Nanobody variants against phosphonoacetate hydrolase

The starting design is a 123-residue nanobody, modelled against a lysine-rich patch of loops and strand on its target, phosphonoacetate hydrolase.

Target sequence: MDTKDSNGNILEDGDNVHVTKDLKIKGMSKTLKRGNVIKNIRLTTNPQEVECRVGKAQIVLKTRFLKKS

Starting design: EVQLVESGGGLVQPGGSLRLSCAASGFTVSTYYVGWFRQAPGQEREFVALINRGTGTTDYSDSARGRFTISRDNAKNTVYLQMNSLKPEDTGVYFCAADRNAVSVNAHYFDYWGQGTQVTVSS

In silico complex, binder last:
């Protein structure tokens, strides 16, 4: 099952993505702003999400809020 | 089938209290992130409170902290929102929402929603 960004582009380990909407992250004081870039993503077994590093936190984001950079 | 049914809304005077219930079916409530959101007329749904899956640790919006308490009763598969010291600005439709991996408190991040229960705070 291919993991795809919000526009249907295929995502792979190591890709960079940017968020397409502001996301206030639980437990963090900051909001990921639309356009913020997240580097070096990792796929999971769920094609609707990818694992991301945001600051020191490892979080899993839904691909419908991401676009391949 | 995942379902969430809110109840307990009503009309209350400023300073009053209400307890909202969110009865869950089709999943075990402790295995999901469950939150309360509210929507005033002409506004987007805003985060009120969250209870984390597993641990049951909680988080609150600034407007809710100190006045509202989210809790979970696993035996009844139900999440509650105890609302105290209610103000007119708390008026709105209160929604229960659930998600497997809610890392964001934005409403658009949650996959499952109830139909909402009206809360009106008016003198």
């Amino acid at each position: 099952m291919d993991t795809k960004d919000s526009n249907g582009n295929i995502l792979e380990d190591g890709d960079n993505v940017h968020v397409t909407k502001d996301l206030k992250i639980k437990g963090m004081s900051k909001t990921l702003k639309r356009g913020n870039v997240i580097k070096n993503i990792r796929l999971t077994t769920n094609p609707q999400e990818v694992e991301c590093r945001v600051g020191k936190a490892q979080i899993v984001l839904k691909t419908r809020f991401l676009k391949k950079s | 089938e995942v379902q969430l049914v809110e109840s307990g809304g009503g009309l209350v005077q400023p300073g009053g209290s209400l307890r909202l219930s969110c009865a869950a079916s089709g999943f075990t409530v402790s295995t999901y992130y469950v939150g309360w959101f509210r929507q005033a007329p002409g506004q987007e749904r805003e985060f009120v409170a969250l209870i984390n899956r597993g641990t049951g640790t909680t988080d609150y919006s600034d407007s809710a902290r100190g006045r509202f308490t989210i809790s979970r009763d696993n035996a009844k598969n139900t999440v509650y929102l105890q609302m105290n010291s209610l103000k007119p600005e708390d008026t709105g439709v209160y929604f229960c929402a659930a998600d497997r991996n809610a890392v964001s408190v934005n409403a658009h991040y949650f996959d499952y929603w109830g139909q909402g229960t009206q809360v009106t705070v008016s003198s």

Residues are numbered sequentially along each chain, not by an antibody scheme. The binder's third variable loop, CDR3, supplies most of the interface. Its residues 102 to 106 run along the target loop from Leu23 to Lys26, its His108 and Tyr109 rest against target Phe65, and its Asp99 and Asp111 form salt bridges with target Lys62, with Asp111 also reaching Arg64. From the other variable loops, binder Tyr33 and Leu50 touch target Lys26.

All structures and binding effects here are computed estimates that would need testing by experiment. Each design is compared with the template, meaning the best design up to that point.

Q: What happens to binding of the target when the binder carries Val105Leu?

A: Binding is predicted to stay level. Binder Val105 pairs its backbone with that of target Lys24 and lies against both Lys24 and Lys26. The longer leucine keeps the hydrogen bond and the Lys26 contact but gives up packing on Lys24, while binder Val103 gains a contact with target Ile25. These shifts may offset each other, and the starting design remains the template.

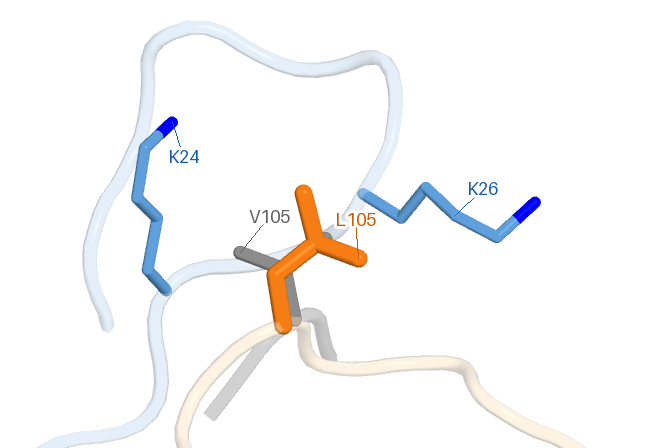
Val105Leu beside target Lys24 and Lys26, with the old side chain in gray, the new one in orange and target residues in blue. These views use one predicted model apiece and draw its polar contacts as dashes; a bond that most other predictions lack is treated as absent in the text.

Q: Is the interaction with the target likely to be reinforced by Val105Glu?

A: No, it is predicted to be severely undermined. An acid might seem a good partner for target Lys24 and Lys26, but this design yields no reliable bound structure. Lysine has a long hydrocarbon stem beneath its charged tip, and if valine rests on those stems, a carboxylate would be a poor substitute.

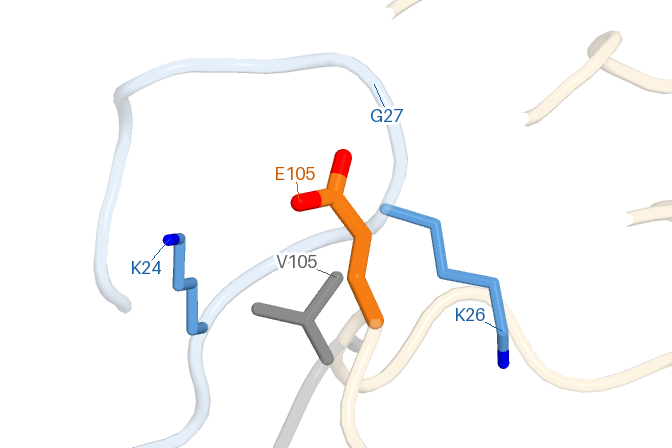
Val105Glu with target Lys24, Lys26 and Gly27.

Q: With Asn106His, would the binder hold the target more firmly?

A: No, it is expected to hold far less firmly. In the template, the binder's Asn106 side chain hydrogen bonds to the backbone of target Lys24. With histidine, the binder cannot be placed with confidence. The ring can form hydrogen bonds too, but it may not match the reach and angle of the small amide.

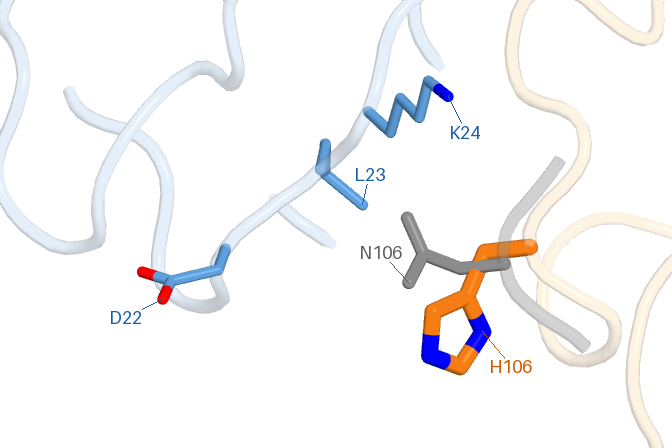
Asn106His near target Asp22, Leu23 and Lys24.

Q: Can Ser104Phe be regarded as beneficial for engagement of the target?

A: No, it is predicted to be detrimental. Binder Ser104 sits against target Leu23 and hydrogen bonds to the backbone of Lys24. How the phenylalanine design would sit is uncertain, but so close an approach to the target's backbone plausibly leaves little room for an aromatic ring.

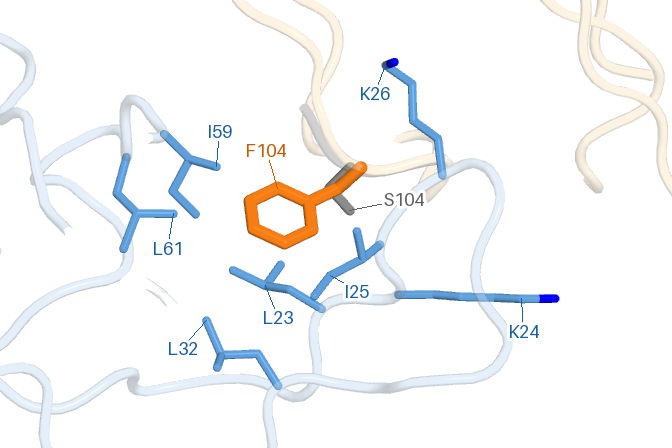
Ser104Phe with target residues Leu23 to Lys26, Leu32, Ile59 and Leu61.

Q: What happens to affinity when Asn106Tyr is introduced into the binder?

A: Predicted affinity falls. The mutation removes the amide that bonds to the backbone of target Lys24, and no trustworthy arrangement emerges to show what replaces it. Tyrosine does less harm than the smaller histidine, so bulk alone cannot explain both results. Loss of the asparagine's particular geometry may be the common cause.

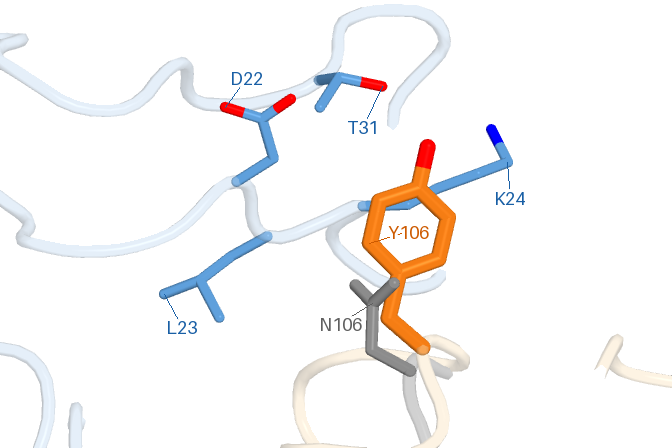
Asn106Tyr with target Asp22, Leu23, Lys24 and Thr31.

Q: What happens to binding when the binder carries Val105Asp?

A: Binding is expected to deteriorate. The valine that lies against target Lys24 and Lys26 becomes a short acid, whose contacts cannot be assigned reliably. The setback is smaller than with glutamate, but together they suggest that this position needs a nonpolar surface despite the positive charges nearby.

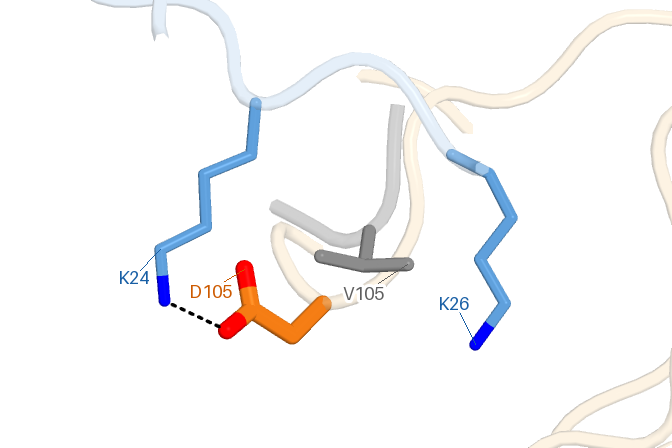
Val105Asp beside target Lys24 and Lys26.

Q: Is Ser104Leu likely to reinforce the interaction?

A: No, the modelled interaction is greatly weakened. Leucine could in principle pack with target Leu23, which the serine touches, yet no convincing complex results. As with phenylalanine, crowding is a reasonable guess, although the contacts do not explain why leucine fares worse.

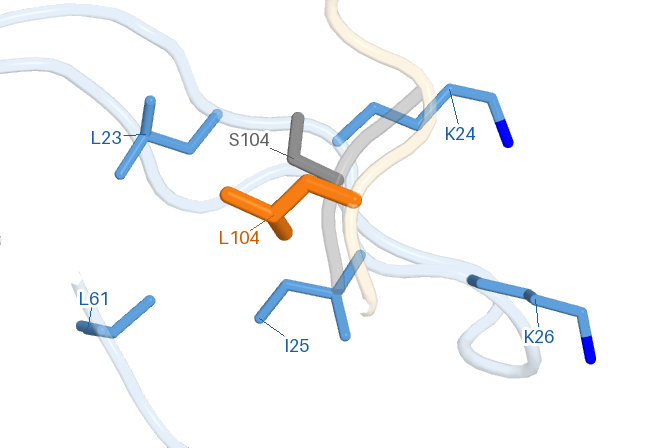
Ser104Leu with target residues Leu23 to Lys26 and Leu61.

Q: Would Ser104Ala give the binder a firmer hold on the target?

A: Yes, a firmer hold is predicted. Alanine loses the serine's hydrogen bond to the backbone of target Lys24 but stays against Leu23, which binder Asn106 now touches as well. A hydroxyl must shed water to enter an interface, and its bond here may not repay that cost. A methyl group seems to suit the nonpolar neighbour without crowding it. This design becomes the template.

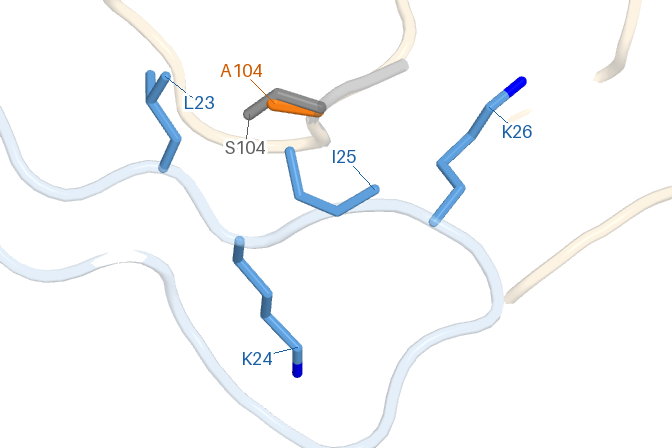
Ser104Ala with target Leu23, Lys24, Ile25 and Lys26.

Q: Does Val103Leu count as beneficial for engaging the target?

A: No, it is computed to be highly detrimental. Binder Val103 makes a main-chain hydrogen bond with the main chain of target Lys26, and the leucine design has no dependable binding geometry. Valine branches next to the backbone and favors an extended chain, so it may hold this stretch in a pairing shape that leucine supports less well.

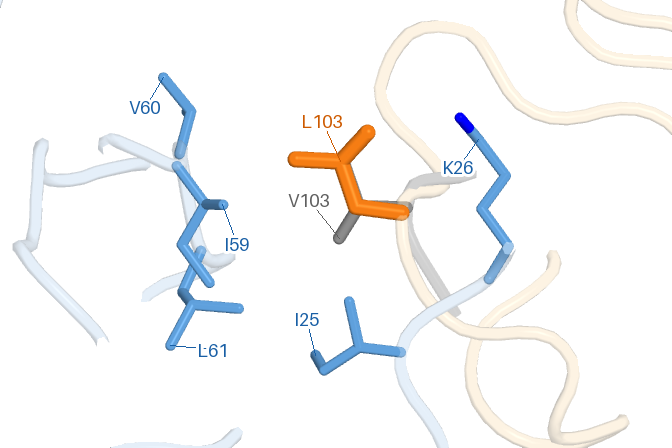
Val103Leu with target Ile25, Lys26, Ile59, Val60 and Leu61.

Q: How does affinity respond when Tyr109Asn is introduced?

A: Predicted affinity falls sharply. In the template, binder Tyr109 nestles among target Leu23, Lys62 and Phe65. Its hydroxyl bonds to the backbone of Lys62, and its own backbone bonds to target Lys62 and Arg64. The new design's placement is unresolved, but asparagine is probably too short and polar to stand in for the ring.

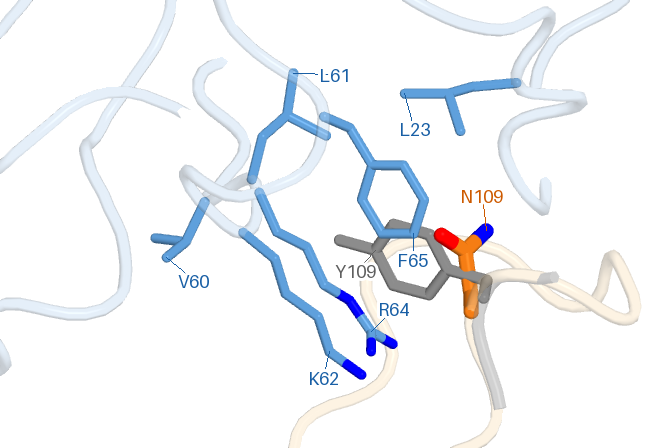
Tyr109Asn laid onto the earlier design's pose, with target Leu23, Val60, Leu61, Lys62, Arg64 and Phe65.

Q: What happens to binding when the template containing Ser104Ala also carries Val105Leu?

A: Binding is predicted to improve. Leucine again keeps the backbone pairing with target Lys24 and confines its packing to Lys26, while binder Tyr33 loses its packing against that lysine. The contacts do not clearly explain the gain. The same mutation is neutral beside Ser104, so its value appears to depend on its neighbour. The template now carries Ser104Ala/Val105Leu.

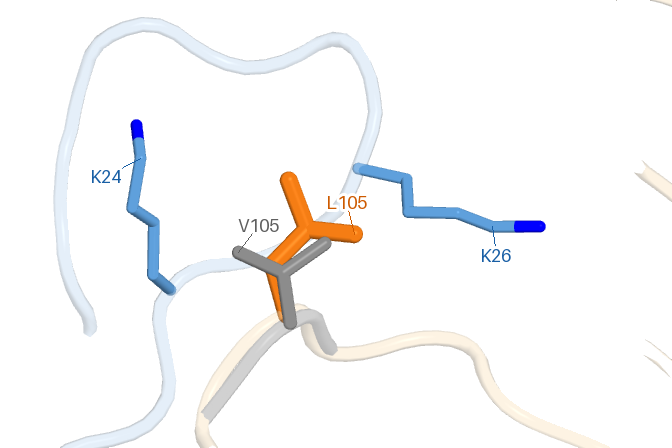
Val105Leu beside target Lys24 and Lys26.

Q: Is the interaction likely to be strengthened by His108Gln?

A: No, it is expected to be badly undermined. Binder His108 lies against target Lys21 and Phe65 and, in this template, hydrogen bonds to the backbone of Asp22. Of these contacts, glutamine keeps only Phe65. Its backbone bonds to target Arg64 and binder Asn106 picks up a bond to the Asp22 backbone, but these apparently cannot replace a flat ring spanning Lys21 and Phe65.

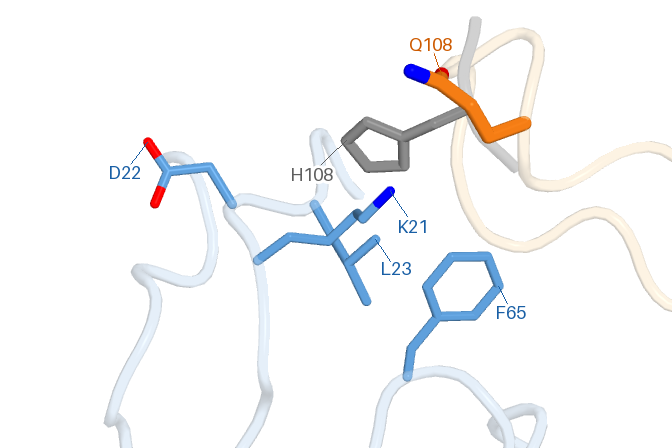
His108Gln with target Lys21, Asp22, Leu23 and Phe65.

Q: If it carried Leu105Phe, would the binder grip the target more firmly?

A: No, the predicted grip is much looser. Phenylalanine preserves the backbone bond with target Lys24 and the contact with Lys26, and even adds packing on Lys24. However, binder Ala104 parts from target Leu23, and the bond to the backbone of target Asp22 passes from binder His108 to Asn106. The large ring may gain its own contact by pushing the surrounding loop out of place.

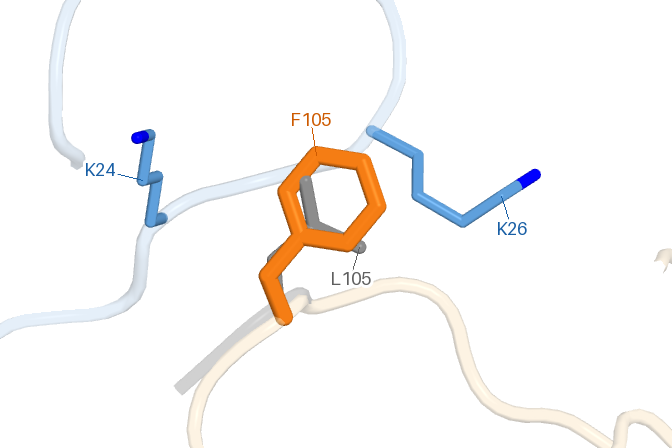
Leu105Phe beside target Lys24 and Lys26.

Q: Can Tyr33Asp be considered beneficial for engagement of the target?

A: Yes, it is predicted to be beneficial. Binder Tyr33, in CDR1, only grazes target Lys26 in the template, whereas aspartate forms a salt bridge with it. Binder Val103 also gains packing against target Ile25 and Ile59. The binder's Arg53 now lies close to the like-charged Lys26, a repulsion the new acid may soften. Unlike the acids at position 105, this one seems well placed to meet a lysine's charged tip. Tyr33Asp joins the template.

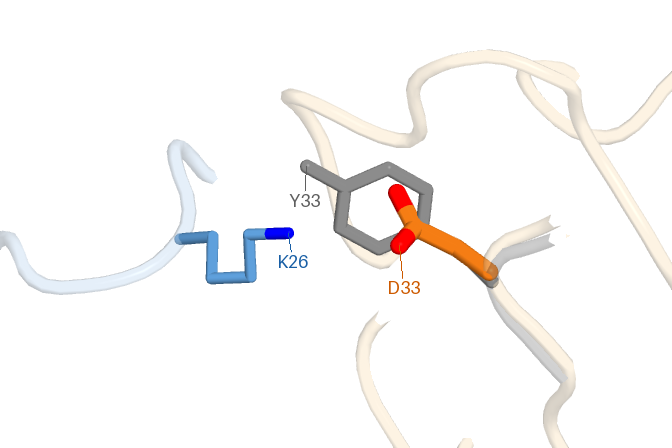
Tyr33Asp beside target Lys26.

Q: What becomes of affinity when Tyr109Gly is introduced?

A: Computed affinity drops steeply. Glycine retains a backbone hydrogen bond to target Lys62, but the tyrosine's other bonds and its packing on Leu23, Lys62 and Phe65 disappear. Binder Ala104 and Asn106 now touch target Phe65, while binder Val103 loses target Ile25 and binder His108 loses target Lys21, among other shifts. Taken with the asparagine result, this suggests that the ring both anchors and organizes CDR3.

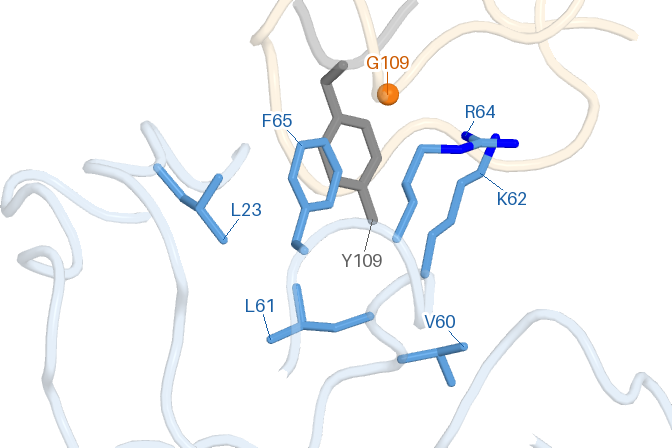
Tyr109Gly with target Leu23, Val60, Leu61, Lys62, Arg64 and Phe65.

Q: How does binding change when the binder carries His108Asp?

A: Binding is expected to stay about level. Aspartate keeps the histidine's contacts with target Lys21 and Phe65, adds a salt bridge to Lys21, and bonds through its backbone to Arg64. Binder Asn106 takes over the bond to the backbone of target Asp22 but stops packing on Lys24, and binder Tyr109 loses target Leu23. Gains and losses plausibly cancel, and the template keeps His108.

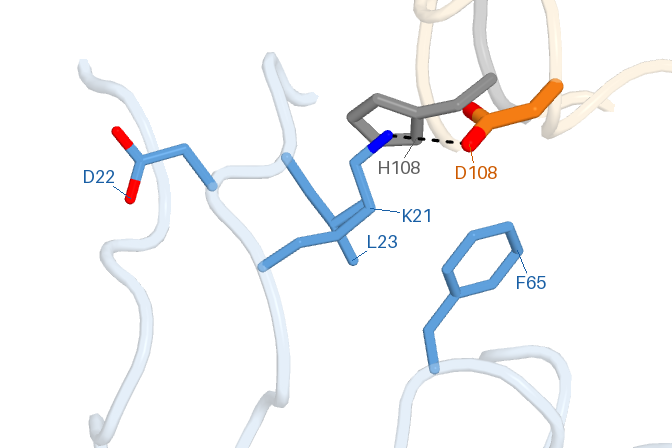
His108Asp with target Lys21, Asp22, Leu23 and Phe65.

The best design overall is Tyr33Asp/Ser104Ala/Val105Leu. It is predicted to bind far better than the starting design, and its interface is modelled with confidence.

Final design: EVQLVESGGGLVQPGGSLRLSCAASGFTVSTYDVGWFRQAPGQEREFVALINRGTGTTDYSDSARGRFTISRDNAKNTVYLQMNSLKPEDTGVYFCAADRNAVALNAHYFDYWGQGTQVTVSS

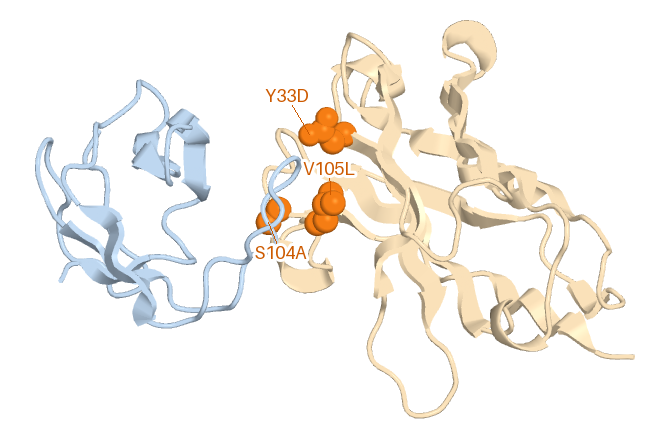
The whole final complex, with the target in pale blue, the binder in pale orange and the side chains of Tyr33Asp/Ser104Ala/Val105Leu as orange spheres.

The predictions favor a binder whose CDR3 pairs backbone to backbone with target Lys24 and Lys26, supported by closely fitted side chains. That means valine at 103 against target Ile25 and Ile59, a small nonpolar alanine at 104 against Leu23, leucine at 105 once that alanine is present, and asparagine at 106 bonding to the Lys24 backbone. They also favor tyrosine at 109 among target Leu23, Lys62 and Phe65, and a residue at 108 that reaches both Lys21 and Phe65, as histidine and aspartate do. Around this core, acids meet the target's positive charges: binder Asp33 pairs with Lys26, while Asp99 and Asp111, which are never varied, engage the Lys62 and Arg64 patch.

The predictions disfavor leucine at binder position 103, bulky side chains at 104, acids or phenylalanine at 105, rings at 106, glutamine at 108 and small replacements for Tyr109. Even on this lysine-rich surface, an added acid helps only in the right place, and a new contact can be cancelled by those it disturbs elsewhere.